Side-chain edits in an antibody Fv directed at an archaeal UPF0248 protein

The target was UPF0248 protein HZB03_02475 from Candidatus Woesearchaeota archaeon, possibly a single domain of it: MQPIRELLSKIMWDPNENPELYSIFYLDRIKNKLAEVTFEDIISISENFMLITHDDEQVDIPLHRVREVRCEGKLIWQRPKSEMD

The starting antibody Fv was: VH: DVQLQESGPSLVKPSQTLSLTCSVTGDLRTSFTMSWIRKFPGNRLEYMGFVKKKGLTFYNPSLKSRISITRDTSKNQYYLDLNSVTTEDTATYYCANLFKGYWGQGTLVTVSA VL: DIVLTQSPATLSVTPGNSVSLSCRASQSIIKAVHWYQQKSHESPRLLIKYGSGLMSGIPSRFSGSGSGTDFTLSINSVETEDFGMYFCQQGFTANYTFGGGTKLEIK

Predicted starting complex, target first:
Amino acid sequence: MQPIRELLSKIMWDPNENPELYSIFYLDRIKNKLAEVTFEDIISISENFMLITHDDEQVDIPLHRVREVRCEGKLIWQRPKSEMD
Amino acid sequence: DVQLQESGPSLVKPSQTLSLTCSVTGDLRTSFTMSWIRKFPGNRLEYMGFVKKKGLTFYNPSLKSRISITRDTSKNQYYLDLNSVTTEDTATYYCANLFKGYWGQGTLVTVSA
Amino acid sequence: DIVLTQSPATLSVTPGNSVSLSCRASQSIIKAVHWYQQKSHESPRLLIKYGSGLMSGIPSRFSGSGSGTDFTLSINSVETEDFGMYFCQQGFTANYTFGGGTKLEIK
């Protein structure tokens, strides 16, 4: 699995990619479950964080909390269990 | 098939608000990030900010107290307001979708007394 | 902000020869560099997206390479319509930034 930061940059910019087809799932530590965001909800991505809008609030999400990326519903990236936590 | 066109005044006095419109024609339907970029005399390009489909914005920190980027999706128009301009704001202003590579033709705005 | 340094500032070339234009980032941007051409009185034209992704309608004599901090735009067998300004842009993180440009001119 490639690093998540590299994957997100590729999806955003690679001419052969369409970001509209992708969803990113991260661990919401307050609700203790996966939350979904799309690229439309992302303001910016730094080396270790993504700044998103969630429930009309801007939130920095650490990239290590991203668990899955799906393209048209199909799993294309998943964090290995050895890297969780 | 997508065309972008900037419009607005070419001359603005110092301390006034620079207001520009970006009009979009063609098949521009879905998630679309519209950016504003300016090119100073001497060929320096500066990213100013964007607005997304849902109204989400980002502004260049150097402009944050003076800039507003908005949209009217019913008119397929995007707007740039830059408050309290000085002669240092003289530039060619572009609207663009950087992700798809669409750029308007640019409009020169001169700030002069 | 991520600073992009382009070199050389001016590059004189005889049509038919090949050239390489450099863009160096102040920190790693992985492959999130984009290359534009801008001729006098025209808008920037996106040539290469994401390091090496050639845009539709751009001649294959243009290519991009590099990763991390050092990036190159190569033009194989320069044609007369290629003269003008070339800019790199980082798309790694917003506030996006541009290089200072390289002017490609006839020798």
């Amino acid at each position: 699995m490639q690093p998540i930061r590299e994957l997100l940059s590729k999806i955003m910019w690679d001419p052969n990619e369409n970001p509209e087809l992708y969803s990113i799932f991260y661990l919401d530590r307050i609700k203790n479950k996966l939350a979904e965001v799309t690229f439309e909800d992302i303001i910016s991505i730094s080396e270790n964080f993504m700044l998103i809008t969630h429930d009309d609030e801007q939130v920095d999400i650490p990239l290590h909390r991203v668990r899955e990326v799906r393209c048209e519903g199909k799993l294309i990236w998943q964090r290995p269990k050895s890297e969780m936590d | 098939d997508v065309q972008l066109q900037e419009s607005g005044p070419s001359l603005v006095k110092p301390s006034q608000t620079l207001s520009l419109t970006c009009s979009v024609t063609g098949d521009l339907r879905t998630s679309f990030t519209m950016s504003w970029i300016r090119k100073f005399p001497g060929n320096r390009l500066e990213y100013m900010g964007f607005v997304k489909k849902k109204g989400l914005t980002f502004y260049n920190p150097s402009l944050k107290s003076r800039i507003s980027i908005t949209r009217d999706t019913s008119k397929n128009q995007y707007y740039l307001d830059l408050n309290s301009v000085t002669t240092e704001d003289t530039a060619t202003y572009y609207c663009a979708n950087l992700f798809k590579g669409y750029w308007g033709q640019g409009t020169l705005v001169t700030v002069s007394a | 902000d991520i600073v992009l340094t382009q070199s050389p500032a001016t590059l004189s070339v005889t049509p038919g020869n090949s050239v390489s234009l450099s863009c160096r980032a102040s920190q790693s941007i992985i492959k999130a560099v984009h290359w534009y051409q801008q001729k006098s009185h025209e808008s920037p034209r996106l040539l290469i997206k994401y390091g090496s992704g050639l845009m539709s309608g751009i001649p294959s004599r243009f290519s991009g390479s590099g990763s991390g901090t050092d990036f190159t735009l190569s033009i194989n067998s320069v044609e007369t319509e290629d003269f003008g300004m070339y800019f790199c842009q980082q798309g790694f993180t917003a506030n996006y930034t541009f290089g200072g440009g390289t002017k490609l001119e006839i020798k």

The site comprised a target helix bearing Arg5 and Trp13, the acidic residues Glu20, Glu40 and Asp41, and a strand running from Ile43 to Ile45. The light chain and CDR-H3 met the helix, while CDR-H2 covered Glu40 through Ile43. Numbering is sequential along each chain and follows no antibody scheme. All structures, and all verdicts on binding, came from computation rather than measurement.

(1) The first round combined heavy-chain Phe99→Tyr in CDR-H3 with light-chain Phe92→Tyr in CDR-L3. Phe99 had rested on target Met12 and Trp13, and Phe92 on Arg5 and Glu47. Predicted affinity increased, making this the current lead. Tyr99 now hydrogen-bonded to the Glu17 backbone and lay against Pro19, while Tyr92 retained packing and a backbone hydrogen bond with Arg5. Added hydroxyls may suit these polar surroundings, though neither edit was isolated.

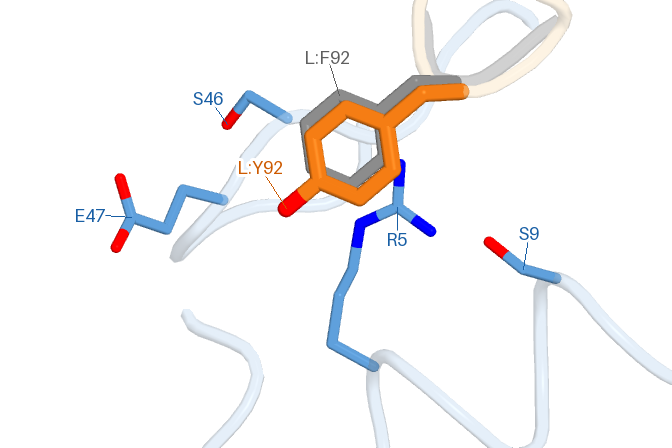
Light-chain Phe92→Tyr near target Arg5 and Glu47, with the old side chain gray, the new one orange and target residues blue. These views use one predicted model apiece and draw its polar contacts as dashes; the text goes by what most predictions agree on, which may be fewer bonds.

(2) Three heavy-chain edits followed: Thr30→Ser, Phe50→Leu and Thr57→Ile. Thr30 had hydrogen-bonded to target Glu20, Phe50 had packed against Ile43, and Thr57 had only grazed Ile43. The variant was inferior by the score and was dropped. Neither Ser30 nor Leu50 held a steady contact, and Ile57 remained peripheral, suggesting that shrinking the first two side chains loosened the fit.

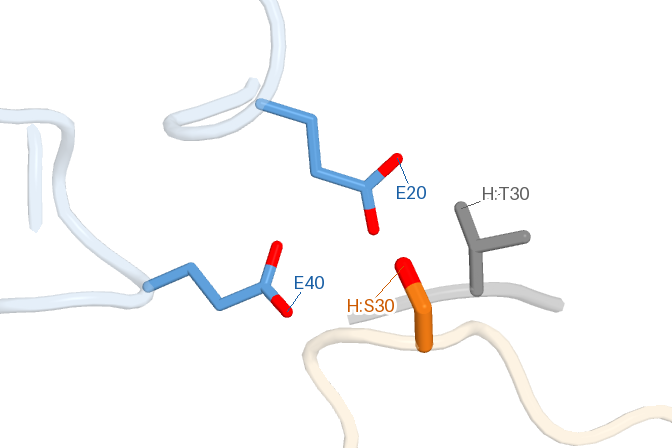
Heavy-chain Thr30→Ser with target Glu20 and Glu40.

(3) Heavy-chain Ser31→Lys and Phe58→Leu accompanied light-chain Gly53→Leu. The original residues had lain against target Glu20, covered Ile43 and brushed Pro15, respectively. By the model, this design was far less likely to bind, and it was discarded. No reliable placement on the target emerged, leaving the cause unresolved.

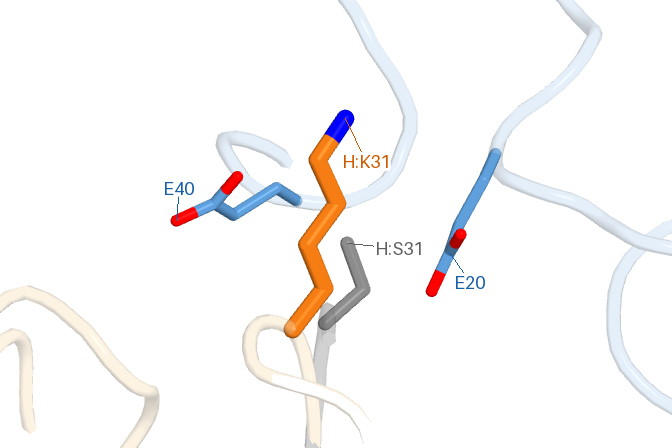
Heavy-chain Ser31→Lys beside target Glu20 and Glu40.

(4) Light-chain Ile30→Leu altered a CDR-L1 residue lying across target Arg5 and Glu6. Predicted affinity increased, and the variant became the current lead. Leucine touched the same residues, so the contacts did not explain the gain. Branching one carbon farther from the backbone may have fitted their aliphatic stems better.

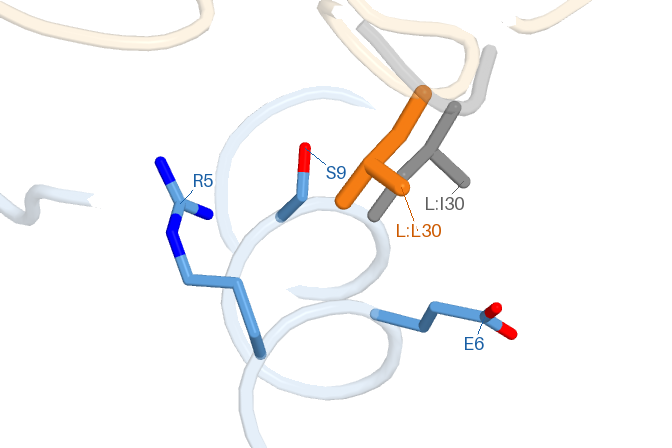
Light-chain Ile30→Leu with target Arg5, Glu6 and Ser9.

(5) This round paired heavy-chain Ser31→Arg and Lys54→His. In the current lead, Ser31 packed and made a backbone hydrogen bond with target Glu20; Lys54 did likewise with Glu40 and formed a salt bridge to Asp41. Predicted affinity decreased sharply, and both edits were rejected. Arg31 lay against Pro19 instead, His54 lost steady contact, and neighbouring CDR-H2 contacts with Glu40 and Ile43 disappeared. Shorter and mostly neutral, histidine was probably a poor partner for the acidic patch.

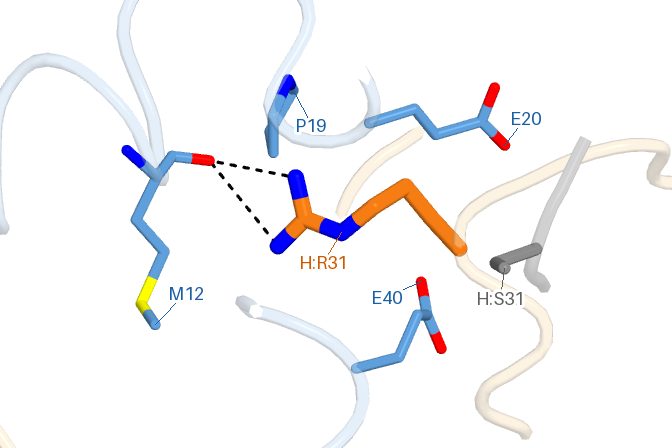
Heavy-chain Ser31→Arg among target Pro19, Glu20 and Glu40.

(6) Light-chain Ala94→Ile enlarged a CDR-L3 residue that just reached target Ile43 and Ser44. The model judged binding much less likely, and alanine stayed. The complex could not be placed with confidence. A bulky, branched side chain may have crowded the strand or distorted the loop.

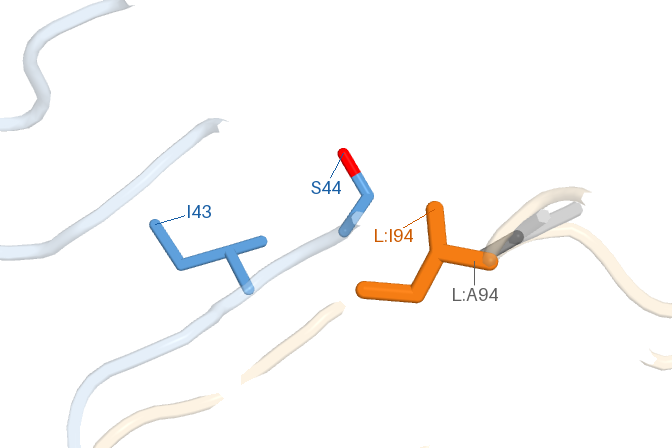
Light-chain Ala94→Ile next to target Ile43 and Ser44.

(7) Heavy-chain Lys53→Asp was combined with light-chain Leu30→Ile. Lys53 had made a backbone hydrogen bond to target Glu40, and Leu30 had covered Arg5 and Glu6. The pair proved inferior by the score and was set aside. Ile30 kept both contacts, but heavy-chain Asp53 and Lys54 no longer hydrogen-bonded to Glu40. Repulsion between carboxylates was plausible, although undoing round 4 could itself have explained the decline.

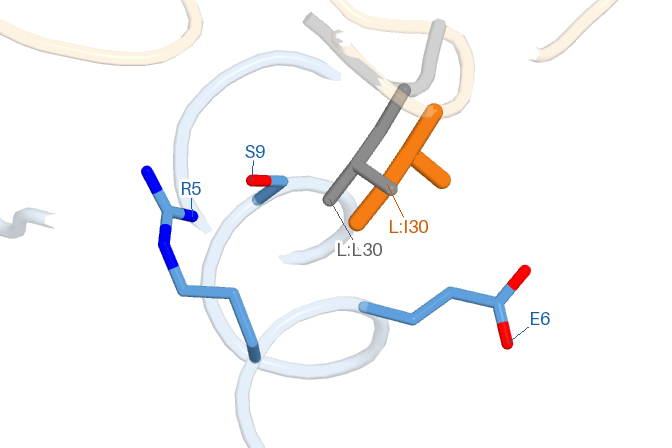
Light-chain Leu30→Ile beside target Arg5 and Glu6.

(8) Heavy-chain Phe50→Met joined light-chain Tyr92→Trp and Thr93→Leu. Phe50 had covered target Ile43, Tyr92 had engaged Arg5, and Thr93 had hydrogen-bonded to the Ile45 backbone. A large decrease in predicted affinity ruled the set out. Trp92 added packing on Ser9 and a hydrogen bond to Glu47, but Met50 scarcely reached Ile43, and Leu93, lacking a hydroxyl, merely rested on Ser46. Light-chain Leu30 also left Arg5. The losses apparently outweighed the additions.

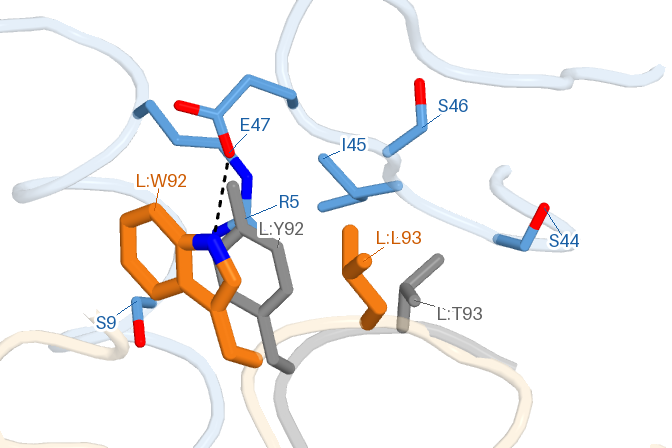
Light-chain Tyr92→Trp and Thr93→Leu with target Arg5, Ser9, Ile45, Ser46 and Glu47.

(9) The next edits were heavy-chain Leu56→Tyr, light-chain Lys49→Arg and light-chain Tyr50→His. Leu56 had touched target Asp41, Ile43 and Thr53; framework Lys49, Trp13 and Pro15; and Tyr50 in CDR-L2, Ser9, Lys10, Trp13 and Asp14. Predicted affinity was essentially unchanged, so the current lead stood. Most contacts survived. Arg49 added a hydrogen bond to the Trp13 backbone, perhaps offsetting the departure of Tyr56 from Asp41 and of heavy-chain Phe58 from Ile43.

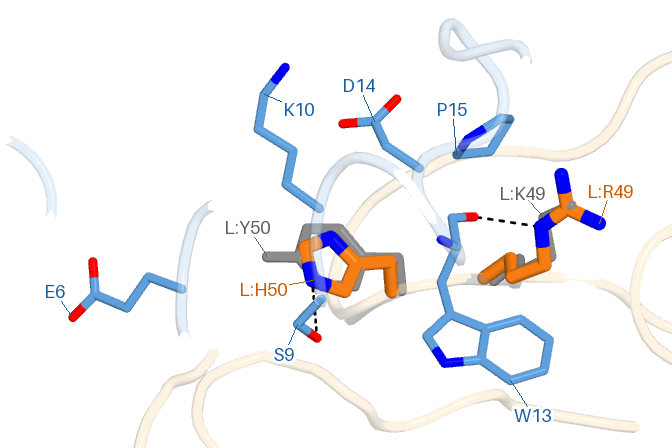
Light-chain Tyr50→His and Lys49→Arg around target Lys10, Trp13, Asp14 and Pro15.

(10) Heavy-chain Tyr99→Trp came with light-chain Ala32→Ser and Tyr96→Phe. Tyr99 had engaged target Glu17 and Pro19, Ala32 had skimmed Ser9, and Tyr96 had pressed on Trp13. The result was markedly inferior by the score and was not kept. Trp99 and Phe96 both packed against Trp13, which Ser32 only brushed. Hydrogen bonds from heavy-chain position 99 to Glu17 and from light-chain Thr93 to Ile45 vanished, and their loss may have contributed.

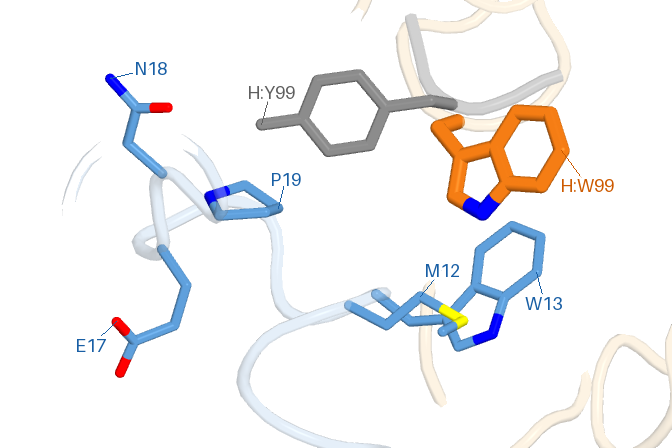
Heavy-chain Tyr99→Trp with target Trp13, Glu17 and Pro19.

(11) Heavy-chain Tyr99→Leu and light-chain Leu30→Tyr replaced the partners of target Glu17 and Pro19, and of Arg5 and Glu6, respectively. Binding became far less likely by the model, and the current lead was retained. Leu99 settled on Met12 and Trp13, while Tyr30 touched only Glu6. Despite new hydrogen bonds elsewhere, heavy-chain Phe58 and light-chain Thr93 released the strand. Either edit could have been responsible.

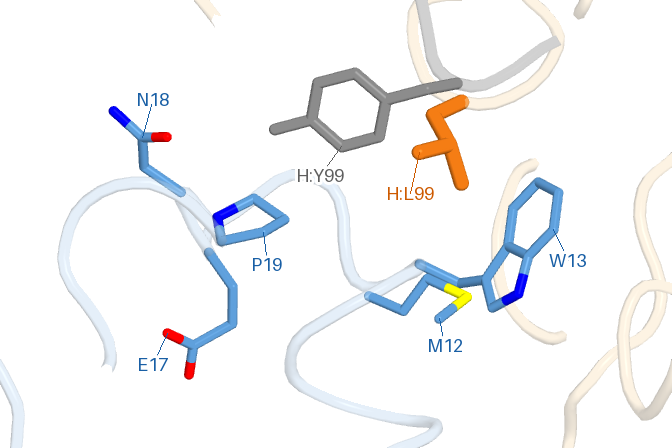
Heavy-chain Tyr99→Leu near target Met12, Trp13, Glu17 and Pro19.

(12) Heavy-chain Ser31→Tyr and light-chain Tyr92→Ile changed residues that had packed and made backbone hydrogen bonds with target Glu20 and Arg5, respectively. Predicted affinity decreased steeply, and neither edit was adopted. Tyr31 found no steady partner, and Ile92 touched Arg5 without the hydrogen bond. A ring may have been too large at the first position, and a β-branched residue may have shifted the backbone at the second.

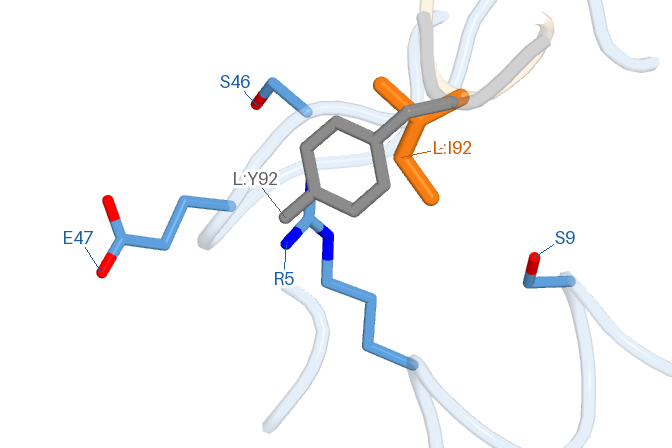
Light-chain Tyr92→Ile with target Arg5, Ser9 and Glu47.

(13) Light-chain Leu30→Tyr was tested alone, again replacing the leucine over target Arg5 and Glu6. It was far inferior by the score, so leucine remained. Tyrosine kept Glu6 but lost Arg5, suggesting that a rigid ring could not nestle where either aliphatic isomer had. This edit could therefore have accounted for round 11 by itself.

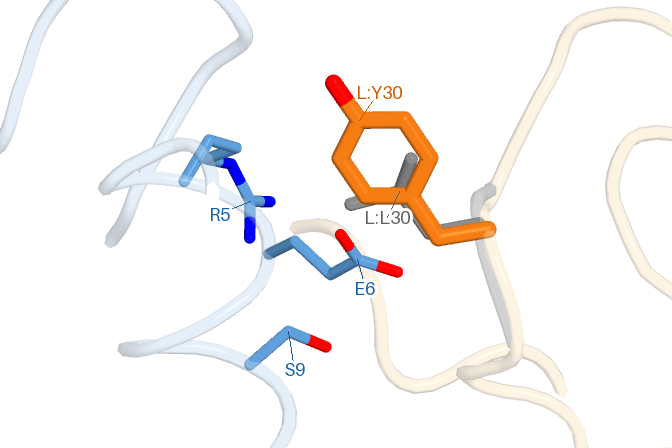
Light-chain Leu30→Tyr against target Arg5, Glu6 and Ser9.

(14) Heavy-chain Arg29→Ser and Leu56→Ile were introduced with light-chain Ala32→Thr. Arg29 had lacked a steady partner, Leu56 had touched target Asp41, Ile43 and Thr53, and Ala32 had grazed Ser9. The model found this variant more likely to bind, and it became the current lead. Ser29 brushed Glu20, Ile56 kept Ile43 and Thr53, and Thr32 packed against Trp13. Heavy-chain Ser31 gained a hydrogen bond to Glu20, and Lys52 gained one to Glu40 as Lys53 and Lys54 lost theirs. Fuller enclosure of Trp13 may have helped, but no edit was isolated.

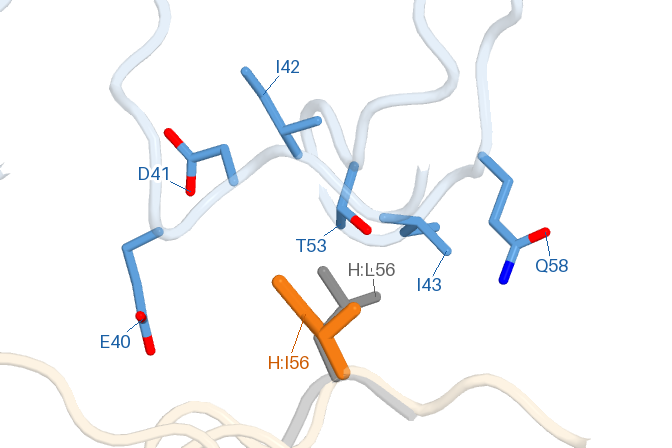
Heavy-chain Leu56→Ile with target Asp41, Ile43 and Thr53.

(15) Heavy-chain Ile56→Val removed one carbon from a residue resting on target Ile43 and Thr53. Predicted affinity held about level, and isoleucine was kept. Valine preserved both contacts, suggesting that the extra carbon contributed little.

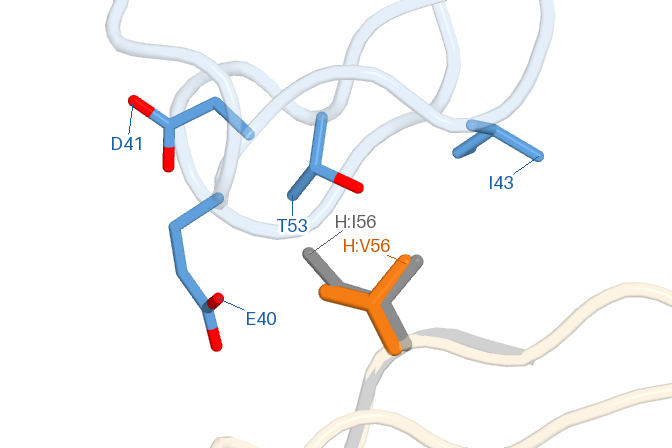
Heavy-chain Ile56→Val near target Ile43 and Thr53.

The best design was that of round 14, confidently modelled and far superior to the start by the score. It carried heavy-chain Arg29→Ser, Leu56→Ile and Phe99→Tyr, with light-chain Ile30→Leu, Ala32→Thr and Phe92→Tyr.

Its sequence was: VH: DVQLQESGPSLVKPSQTLSLTCSVTGDLSTSFTMSWIRKFPGNRLEYMGFVKKKGITFYNPSLKSRISITRDTSKNQYYLDLNSVTTEDTATYYCANLYKGYWGQGTLVTVSA VL: DIVLTQSPATLSVTPGNSVSLSCRASQSILKTVHWYQQKSHESPRLLIKYGSGLMSGIPSRFSGSGSGTDFTLSINSVETEDFGMYFCQQGYTANYTFGGGTKLEIK

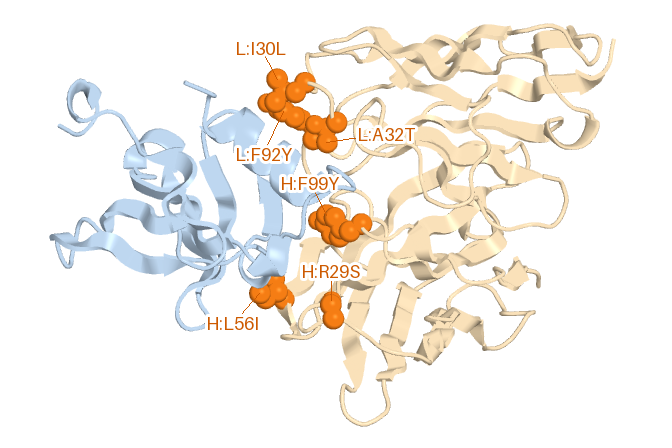
The final complex, with the target pale blue, the binder pale orange and side chains differing from the start as orange spheres.

The predictions favored enclosing target Trp13 with rings and compact side chains: heavy-chain Leu98 and Tyr99, and light-chain Thr32, His34, Tyr50 and Tyr96. Tyr99 lay on Met12 and Trp13 in the final model, so its Glu17 bond appeared dispensable. Target Arg5 was best met by light-chain Leu30 and Tyr92. Along the strand, the model preferred heavy-chain Phe50 and Phe58 over target Ile43, tolerated several side chains at heavy-chain 56, and favored light-chain Thr93 and a small Ala94, which hydrogen-bonded to Ile45 and Ser44. The acidic region suited heavy-chain Ser31, Lys52 and Lys54.

The clearest edits to avoid, each predicted to be very costly alone, were tyrosine at light-chain 30 and isoleucine at light-chain 94. With less certainty, because they came in combinations, the predictions also disfavored enlarging heavy-chain Ser31, replacing heavy-chain Phe50, removing positive charge from CDR-H2 and losing the hydroxyl of light-chain Thr93.